# Refining a nanobody against bacterial arsenate reductase

The target is bacterial arsenate reductase: MYTLYGIKNCDTCRKARKALDSKDVPYRFHDLREDGLSADLIEHLLERIPLMTLLNKRSTTWRNLDALNKDDIDANSARSLMLEHPTLIKRPLLDTGNGFLVGYRDSDYDKLTG

The starting nanobody, numbered sequentially rather than by an antibody scheme: EVQLVESGGGLVQPGGSLRLSCAASGFKFSYYFMSWVRQAPGKGLEWIGRISSFGAAKYNPSLKSLVTISRDNSKNTLYLQMNSLRAEDTATYYCARERNSSSLVTNYLALLDYWGQGTTVTVSS

Computed backbone of the complex, before any changes:
Amino acid sequence: MYTLYGIKNCDTCRKARKALDSKDVPYRFHDLREDGLSADLIEHLLERIPLMTLLNKRSTTWRNLDALNKDDIDANSARSLMLEHPTLIKRPLLDTGNGFLVGYRDSDYDKLTG
Amino acid sequence: EVQLVESGGGLVQPGGSLRLSCAASGFKFSYYFMSWVRQAPGKGLEWIGRISSFGAAKYNPSLKSLVTISRDNSKNTLYLQMNSLRAEDTATYYCARERNSSSLVTNYLALLDYWGQGTTVTVSS
């Protein structure tokens, strides 16, 4: 059973859901906005995904951060920033139980089997 | 320049314990997952385990009861604690950095982009 994290109105999240549905891959969708984002969930992601892989550097929030805050990110500051600014988290995230797919790429999702 | 320097190897008697260290420099240590790998004489590479940036470890199931991986990000240092050592644990032990990846990987060795020179552990009476 896979878990797909995202936001239901996000284009890449819709692409991921379509790809999973078309391959009959069983999954649960977790909407980070509607189903929640907690410190525990962020910690779960950071245990399995490197910080620089998880971080949405294209977000306006990231671009507006002070350079010192960007260079001094540790576990506590990363959790706090992502909890305060959920747009800092890349979407979609697919938890396969054996690892994560971060973001959407056809080549990654084409390899999945139900 | 990325550098990883292992230390703490040597001769140890069967049943003994040993802690290996890996000093990291030239990169932001806290941003990377790190791994320990070993190679027994005449054998291939064996992945021991990995540790997340924030201290969550995952182990090769065959070694899970024998090893503990930890890190101290304030000292840029990775550790491997080994207990109840046996002759078959004789090997060169490598510290390695895991490159960041957004794709699924089934072979953790393929993620390792920088390696230390290794430290040799010999288990013999």

Every structure and outcome here reflects a computational prediction of the interface, not a laboratory measurement.

## 1. Y31→F + L104→I

Predicted affinity falls with this pair of nanobody swaps. In CDR1, removing the tyrosine hydroxyl removes a hydrogen bond to the backbone of target K70, and packing shifts from target L51 toward I73. In CDR3, I104 keeps leucine's partners. Neither swap can be blamed alone, and the starting design remains the incumbent.

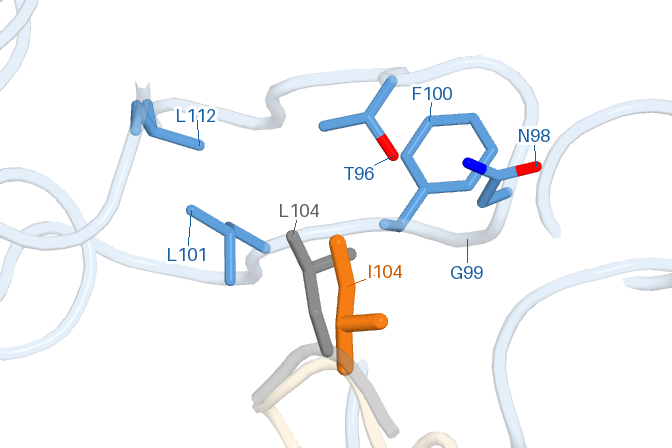
L104→I near target T96, F100 and L101, with the old side chain gray, the new one orange and target residues blue. The close-ups each come from a single predicted structure, whose polar contacts are dashed; the text counts only contacts that most of the models share.

## 2. S52→A + F54→L

These CDR2 swaps raise predicted affinity, and both carry forward. A52 still rests against target E47, while L54 keeps target A75 but gives up L46 and D74. Binder Y31 moves its hydrogen bond to the backbone of target I73, and binder K28 loses its salt bridge to target D71. Smaller side chains may seat the loop better, though the contacts alone do not explain the gain.

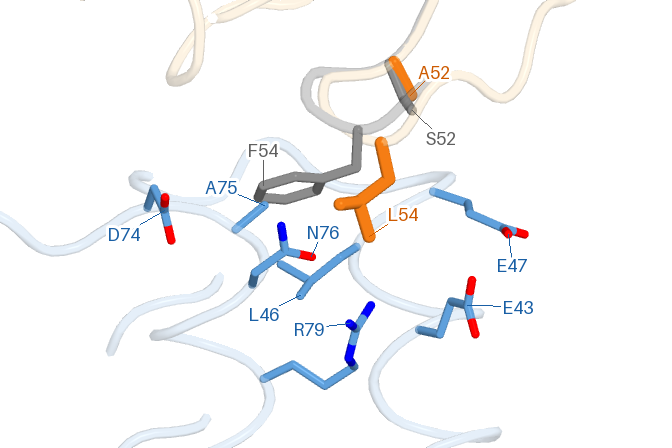
S52→A + F54→L beside target L46, E47 and A75.

## 3. R99→K + N100→Q

Here predicted affinity falls. Neither arginine nor lysine at binder position 99 engages the target steadily. The longer Q100 keeps target P50 and hydrogen-bonds to the backbone of target M52 and T53. These apparent gains leave the decline unexplained.

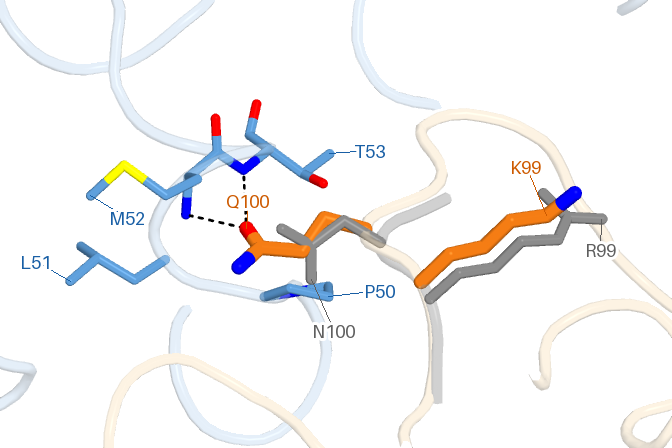
R99→K + N100→Q with target P50, M52 and T53.

## 4. S53→H + S101→T + S103→G

Predicted affinity rises, making this candidate the incumbent. Where serine had no stable partner, H53 nestles against target P50, L51 and A75 and hydrogen-bonds to the L51 backbone. T101 only grazes the surface.

CDR3 also changes its grip. It releases hydrogen bonds to target V102 and D108, while binder G103 and V105 pair backbone to backbone with target F100 and N98, respectively. Glycine's flexibility may permit this pairing, but the swaps share the credit.

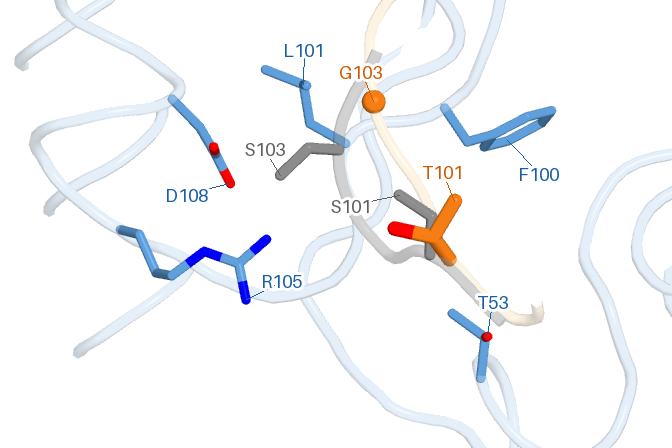
S101→T + S103→G near target T53, F100 and D108.

## 5. H53→W + A56→Y + G103→W

A steep fall in predicted affinity follows, and the nanobody has no reliable modelled placement. Large rings may crowd the sites where H53 meets target L51, A56 meets target E47 or G103 meets target F100.

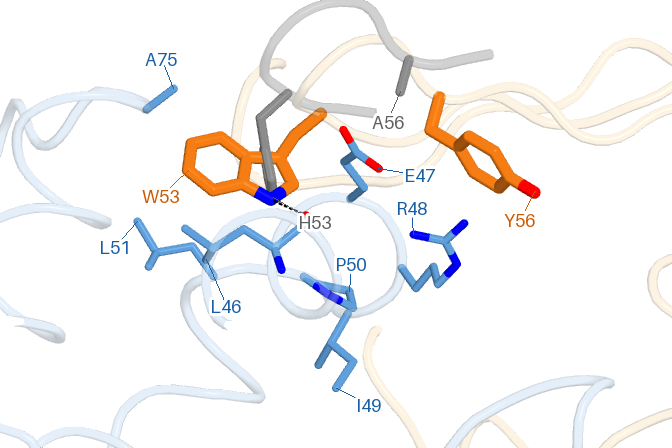
H53→W + A56→Y with target E47, P50 and L51.

## 6. S102→L + V105→H

This pair lowers predicted affinity sharply. L102 adds contact with target T53, but H105 loses valine's backbone bond to target N98, and binder G103 loses its bond to target F100. Extra packing seems a poor substitute for backbone pairing.

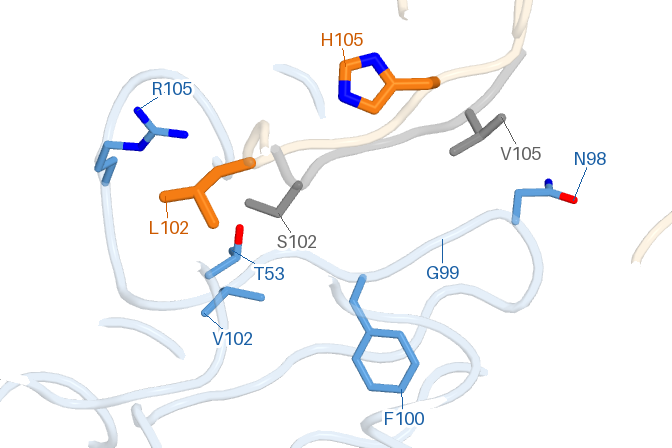
S102→L + V105→H beside target T53, N98 and V102.

## 7. R50→L + L54→D

Predicted affinity falls far below the incumbent's, leaving no dependable structure. In the incumbent, R50 only brushes target E47 and R48, while L54 lies against target A75 and N76. Burying a charged aspartate there could be costly, although losing the arginine may also matter.

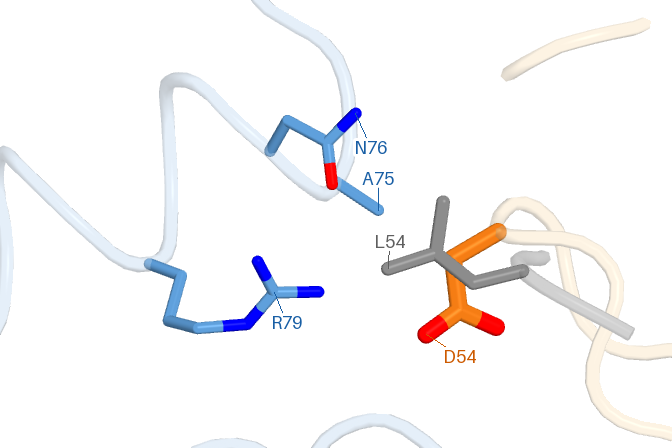
L54→D with target A75, N76 and R79.

## 8. F33→E + N100→Q

The result is a large fall in predicted affinity, with the binding geometry unresolved. Binder F33 normally covers the target stretch from E47 to P50, and glutamate probably cannot replace that broad nonpolar face. The contribution of Q100 cannot be separated.

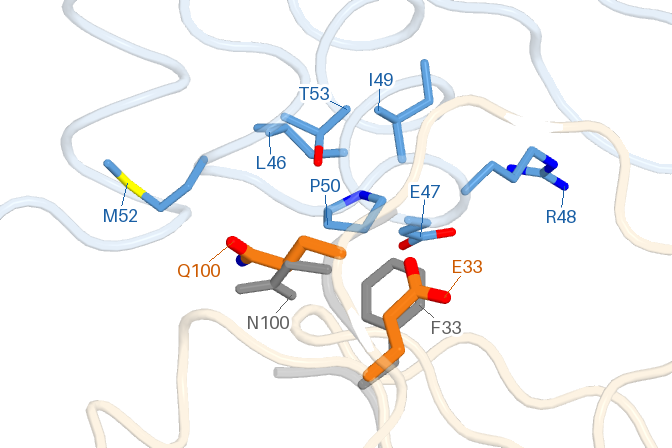
F33→E + N100→Q with target E47 to P50, M52 and T53.

## 9. Y31→L + F33→V + G103→F

Predicted affinity drops steeply, and no trustworthy complex emerges. The candidate removes the CDR1 rings that contact target M52, I73 and E47 to P50, and adds bulk where glycine pairs with target F100. Any of these changes could contribute.

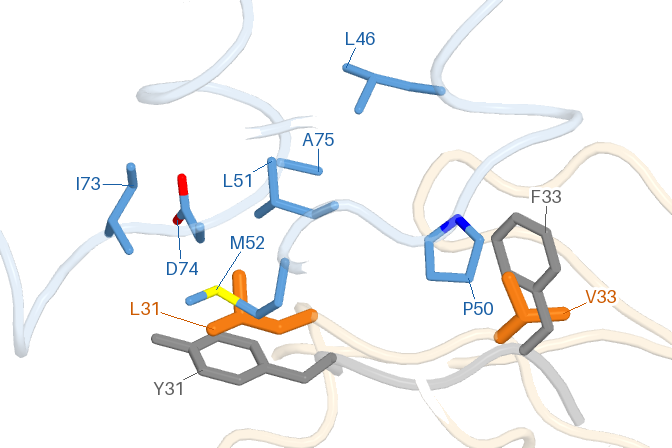
Y31→L + F33→V near target P50, M52 and I73.

## 10. F33→W + H53→Y

With these swaps, predicted affinity falls heavily and the nanobody's position becomes uncertain. Binder F33 and H53 both lean on target P50 in the incumbent. Their replacements are aromatic too, but larger, suggesting that at least one site is selective about ring size or shape.

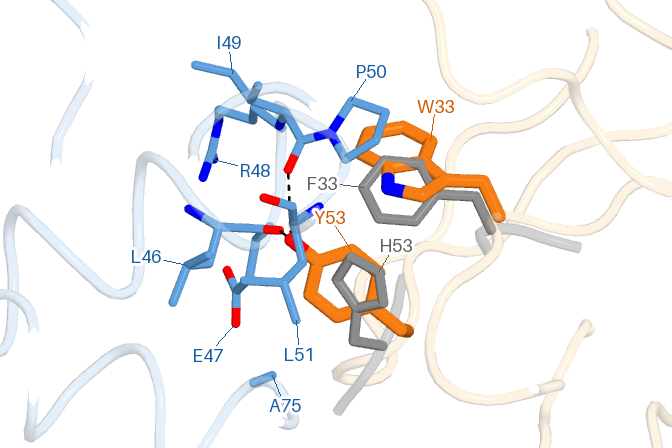
F33→W + H53→Y around target I49, P50 and L51.

## 11. T101→V + S102→H

Relative to the incumbent, predicted affinity falls. V101, like threonine, only skims target P50 and T53. H102 adds packing and hydrogen-bonds to target R105 and the backbone of target V102. The richer contacts do not account for the result.

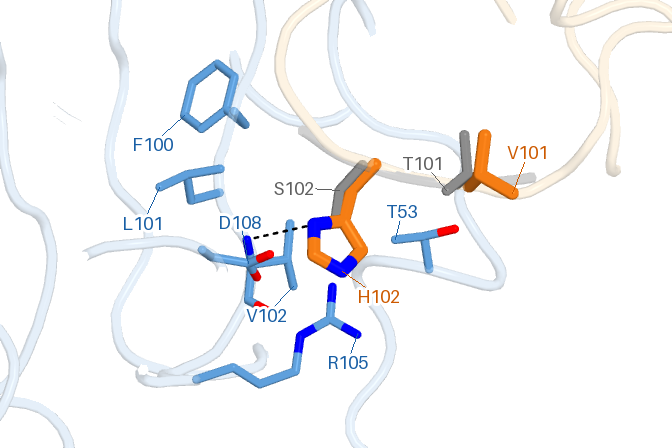
T101→V + S102→H beside target T53, V102 and R105.

## 12. R50→H + N100→L + G103→M

This combination brings a sharp fall in predicted affinity. H50 finds no lasting partner, and L100 retains target P50. M103 trades glycine's backbone bond to target F100 for glancing contacts, and the bond between binder V105 and target N98 also disappears. Disrupted CDR3 pairing is again a plausible cause.

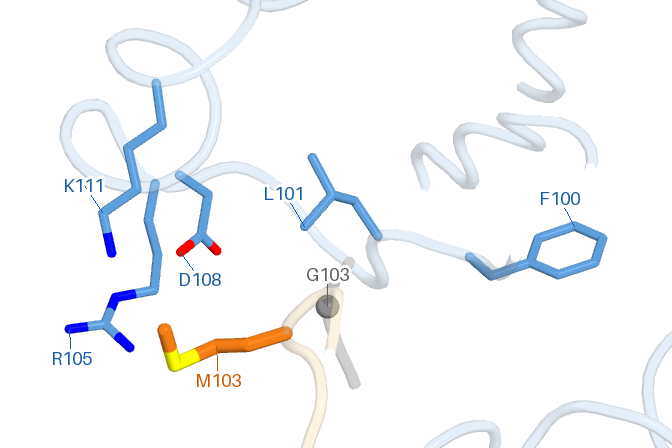
G103→M near target F100, R105 and D108.

## 13. A56→R + N100→V

Predicted affinity falls a long way. R56 forms a salt bridge with target E47 but also approaches the positive charge of target R48, which may offset the benefit. V100 still touches target P50, yet CDR3 loses its backbone bonds to target F100 and N98.

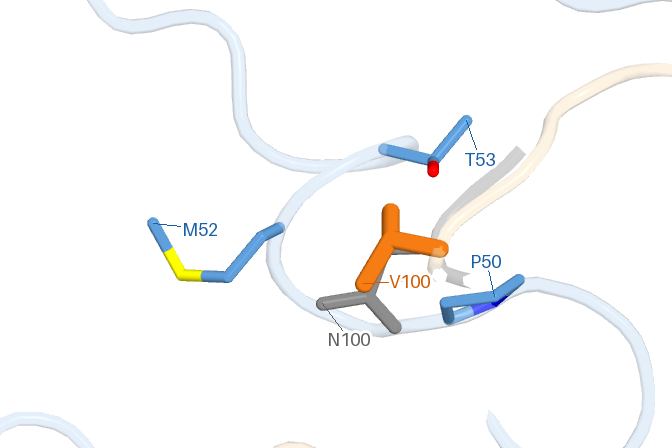
N100→V with target P50, M52 and T53.

## 14. Y31→L + L104→I

Predicted affinity rises, and both swaps join the incumbent. L31 keeps target M52, a good nonpolar partner for leucine, while giving up packing and a hydrogen bond at target I73. I104 keeps target T96 but leaves L112, and binder N100 gains contact with target M52.

A better fit around that methionine may explain the gain. Candidate 1 also contains I104, but its background differs, so the comparison does not isolate L31.

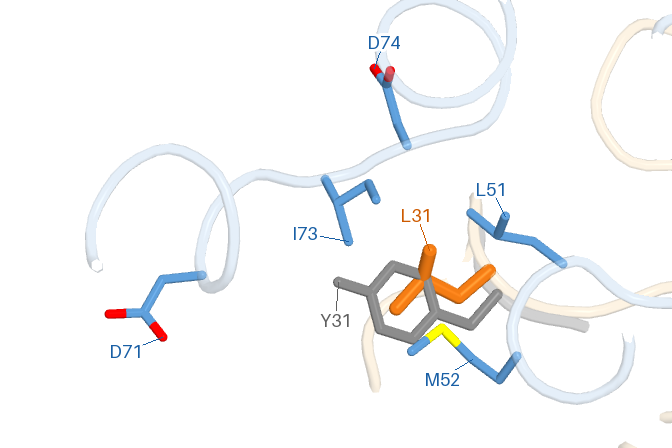
Y31→L beside target M52 and I73.

## 15. I104→Q + V105→L

These neighbouring swaps send predicted affinity steeply down. Polar Q104 shifts from target T96 to L101, and L105 loses the backbone bond to target N98. Bonds from binder G103 to target F100 and from binder N100 to target T53 vanish too, suggesting that the disturbance spreads along CDR3.

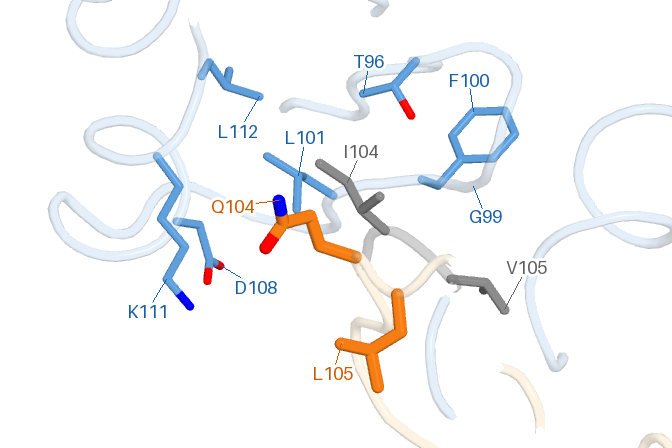
I104→Q + V105→L near target T96, F100 and L101.

## 16. H53→A + L54→F + G103→R

Predicted affinity falls sharply. A53 gives up histidine's packing and its bond to target L51, although F54 reaches additional target residues. R103 loses the backbone bond to target F100 and brings a positive charge near target R105. Lost anchoring and repulsion may both contribute.

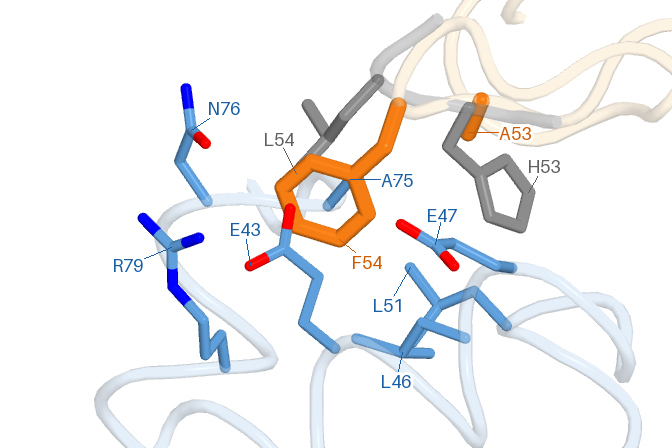
H53→A + L54→F with target L46, L51 and A75.

## 17. A52→S + L54→F

Restoring these starting residues lowers predicted affinity. S52 keeps target E47, while F54 extends beyond target A75 and N76 to E43, L46 and R79. The broader contact does not explain the fall, but the result agrees with candidate 2 in favoring the alanine and leucine pair.

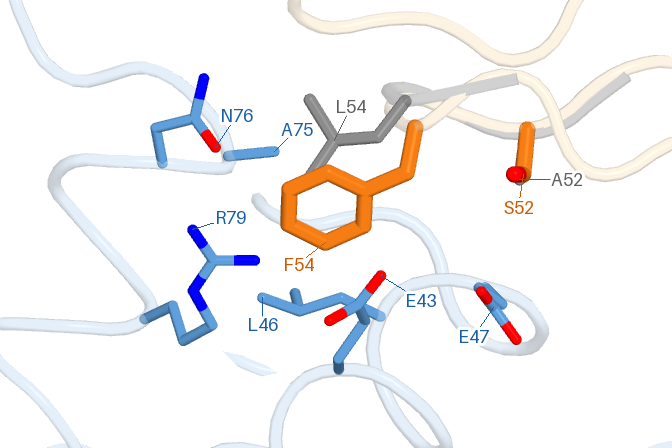
A52→S + L54→F beside target E47, A75 and R79.

## The final design and what the target favors

Candidate 14 is the overall best, with predicted affinity far above the start and a confidently modelled interface. It carries Y31→L + S52→A + S53→H + F54→L + S101→T + S103→G + L104→I.

Its sequence is: EVQLVESGGGLVQPGGSLRLSCAASGFKFSLYFMSWVRQAPGKGLEWIGRIAHLGAAKYNPSLKSLVTISRDNSKNTLYLQMNSLRAEDTATYYCARERNTSGIVTNYLALLDYWGQGTTVTVSS

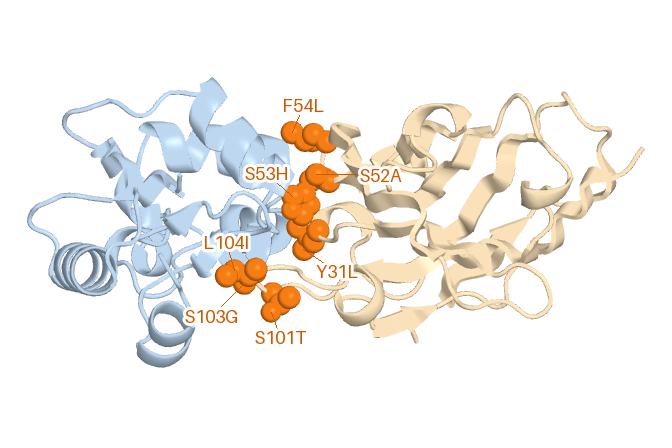
The final complex, with the target pale blue, the nanobody pale orange and side chains that differ from the start as orange spheres.

Against the target's helices and adjoining loops, the predictions favor closely fitted, mostly nonpolar side chains. Binder F33 lays a phenyl ring across target E47 to P50, and binder H53 combines a compact ring with a hydrogen bond to target L51. Leucines at binder positions 31 and 54 meet target M52 and A75, while alanines at 52 and 56 sit against target E47.

In CDR3, the predictions favor residues that preserve backbone hydrogen bonds: small polar N100 and T101 at target T53, flexible G103 at target F100, and V105 at target N98. Between them, the binder's small S102 and nonpolar I104 supply packing.

The predictions disfavor candidates with larger rings at binder positions 33 or 53, bulk at 102 or 103, or charge at 33, 54 or 56. Because every candidate combines swaps, these preferences remain inferences. Added contacts alone are a poor guide: once CDR3 pairs with the backbone of target F100, every candidate that loses this pairing falls sharply in predicted affinity, whatever it gains elsewhere.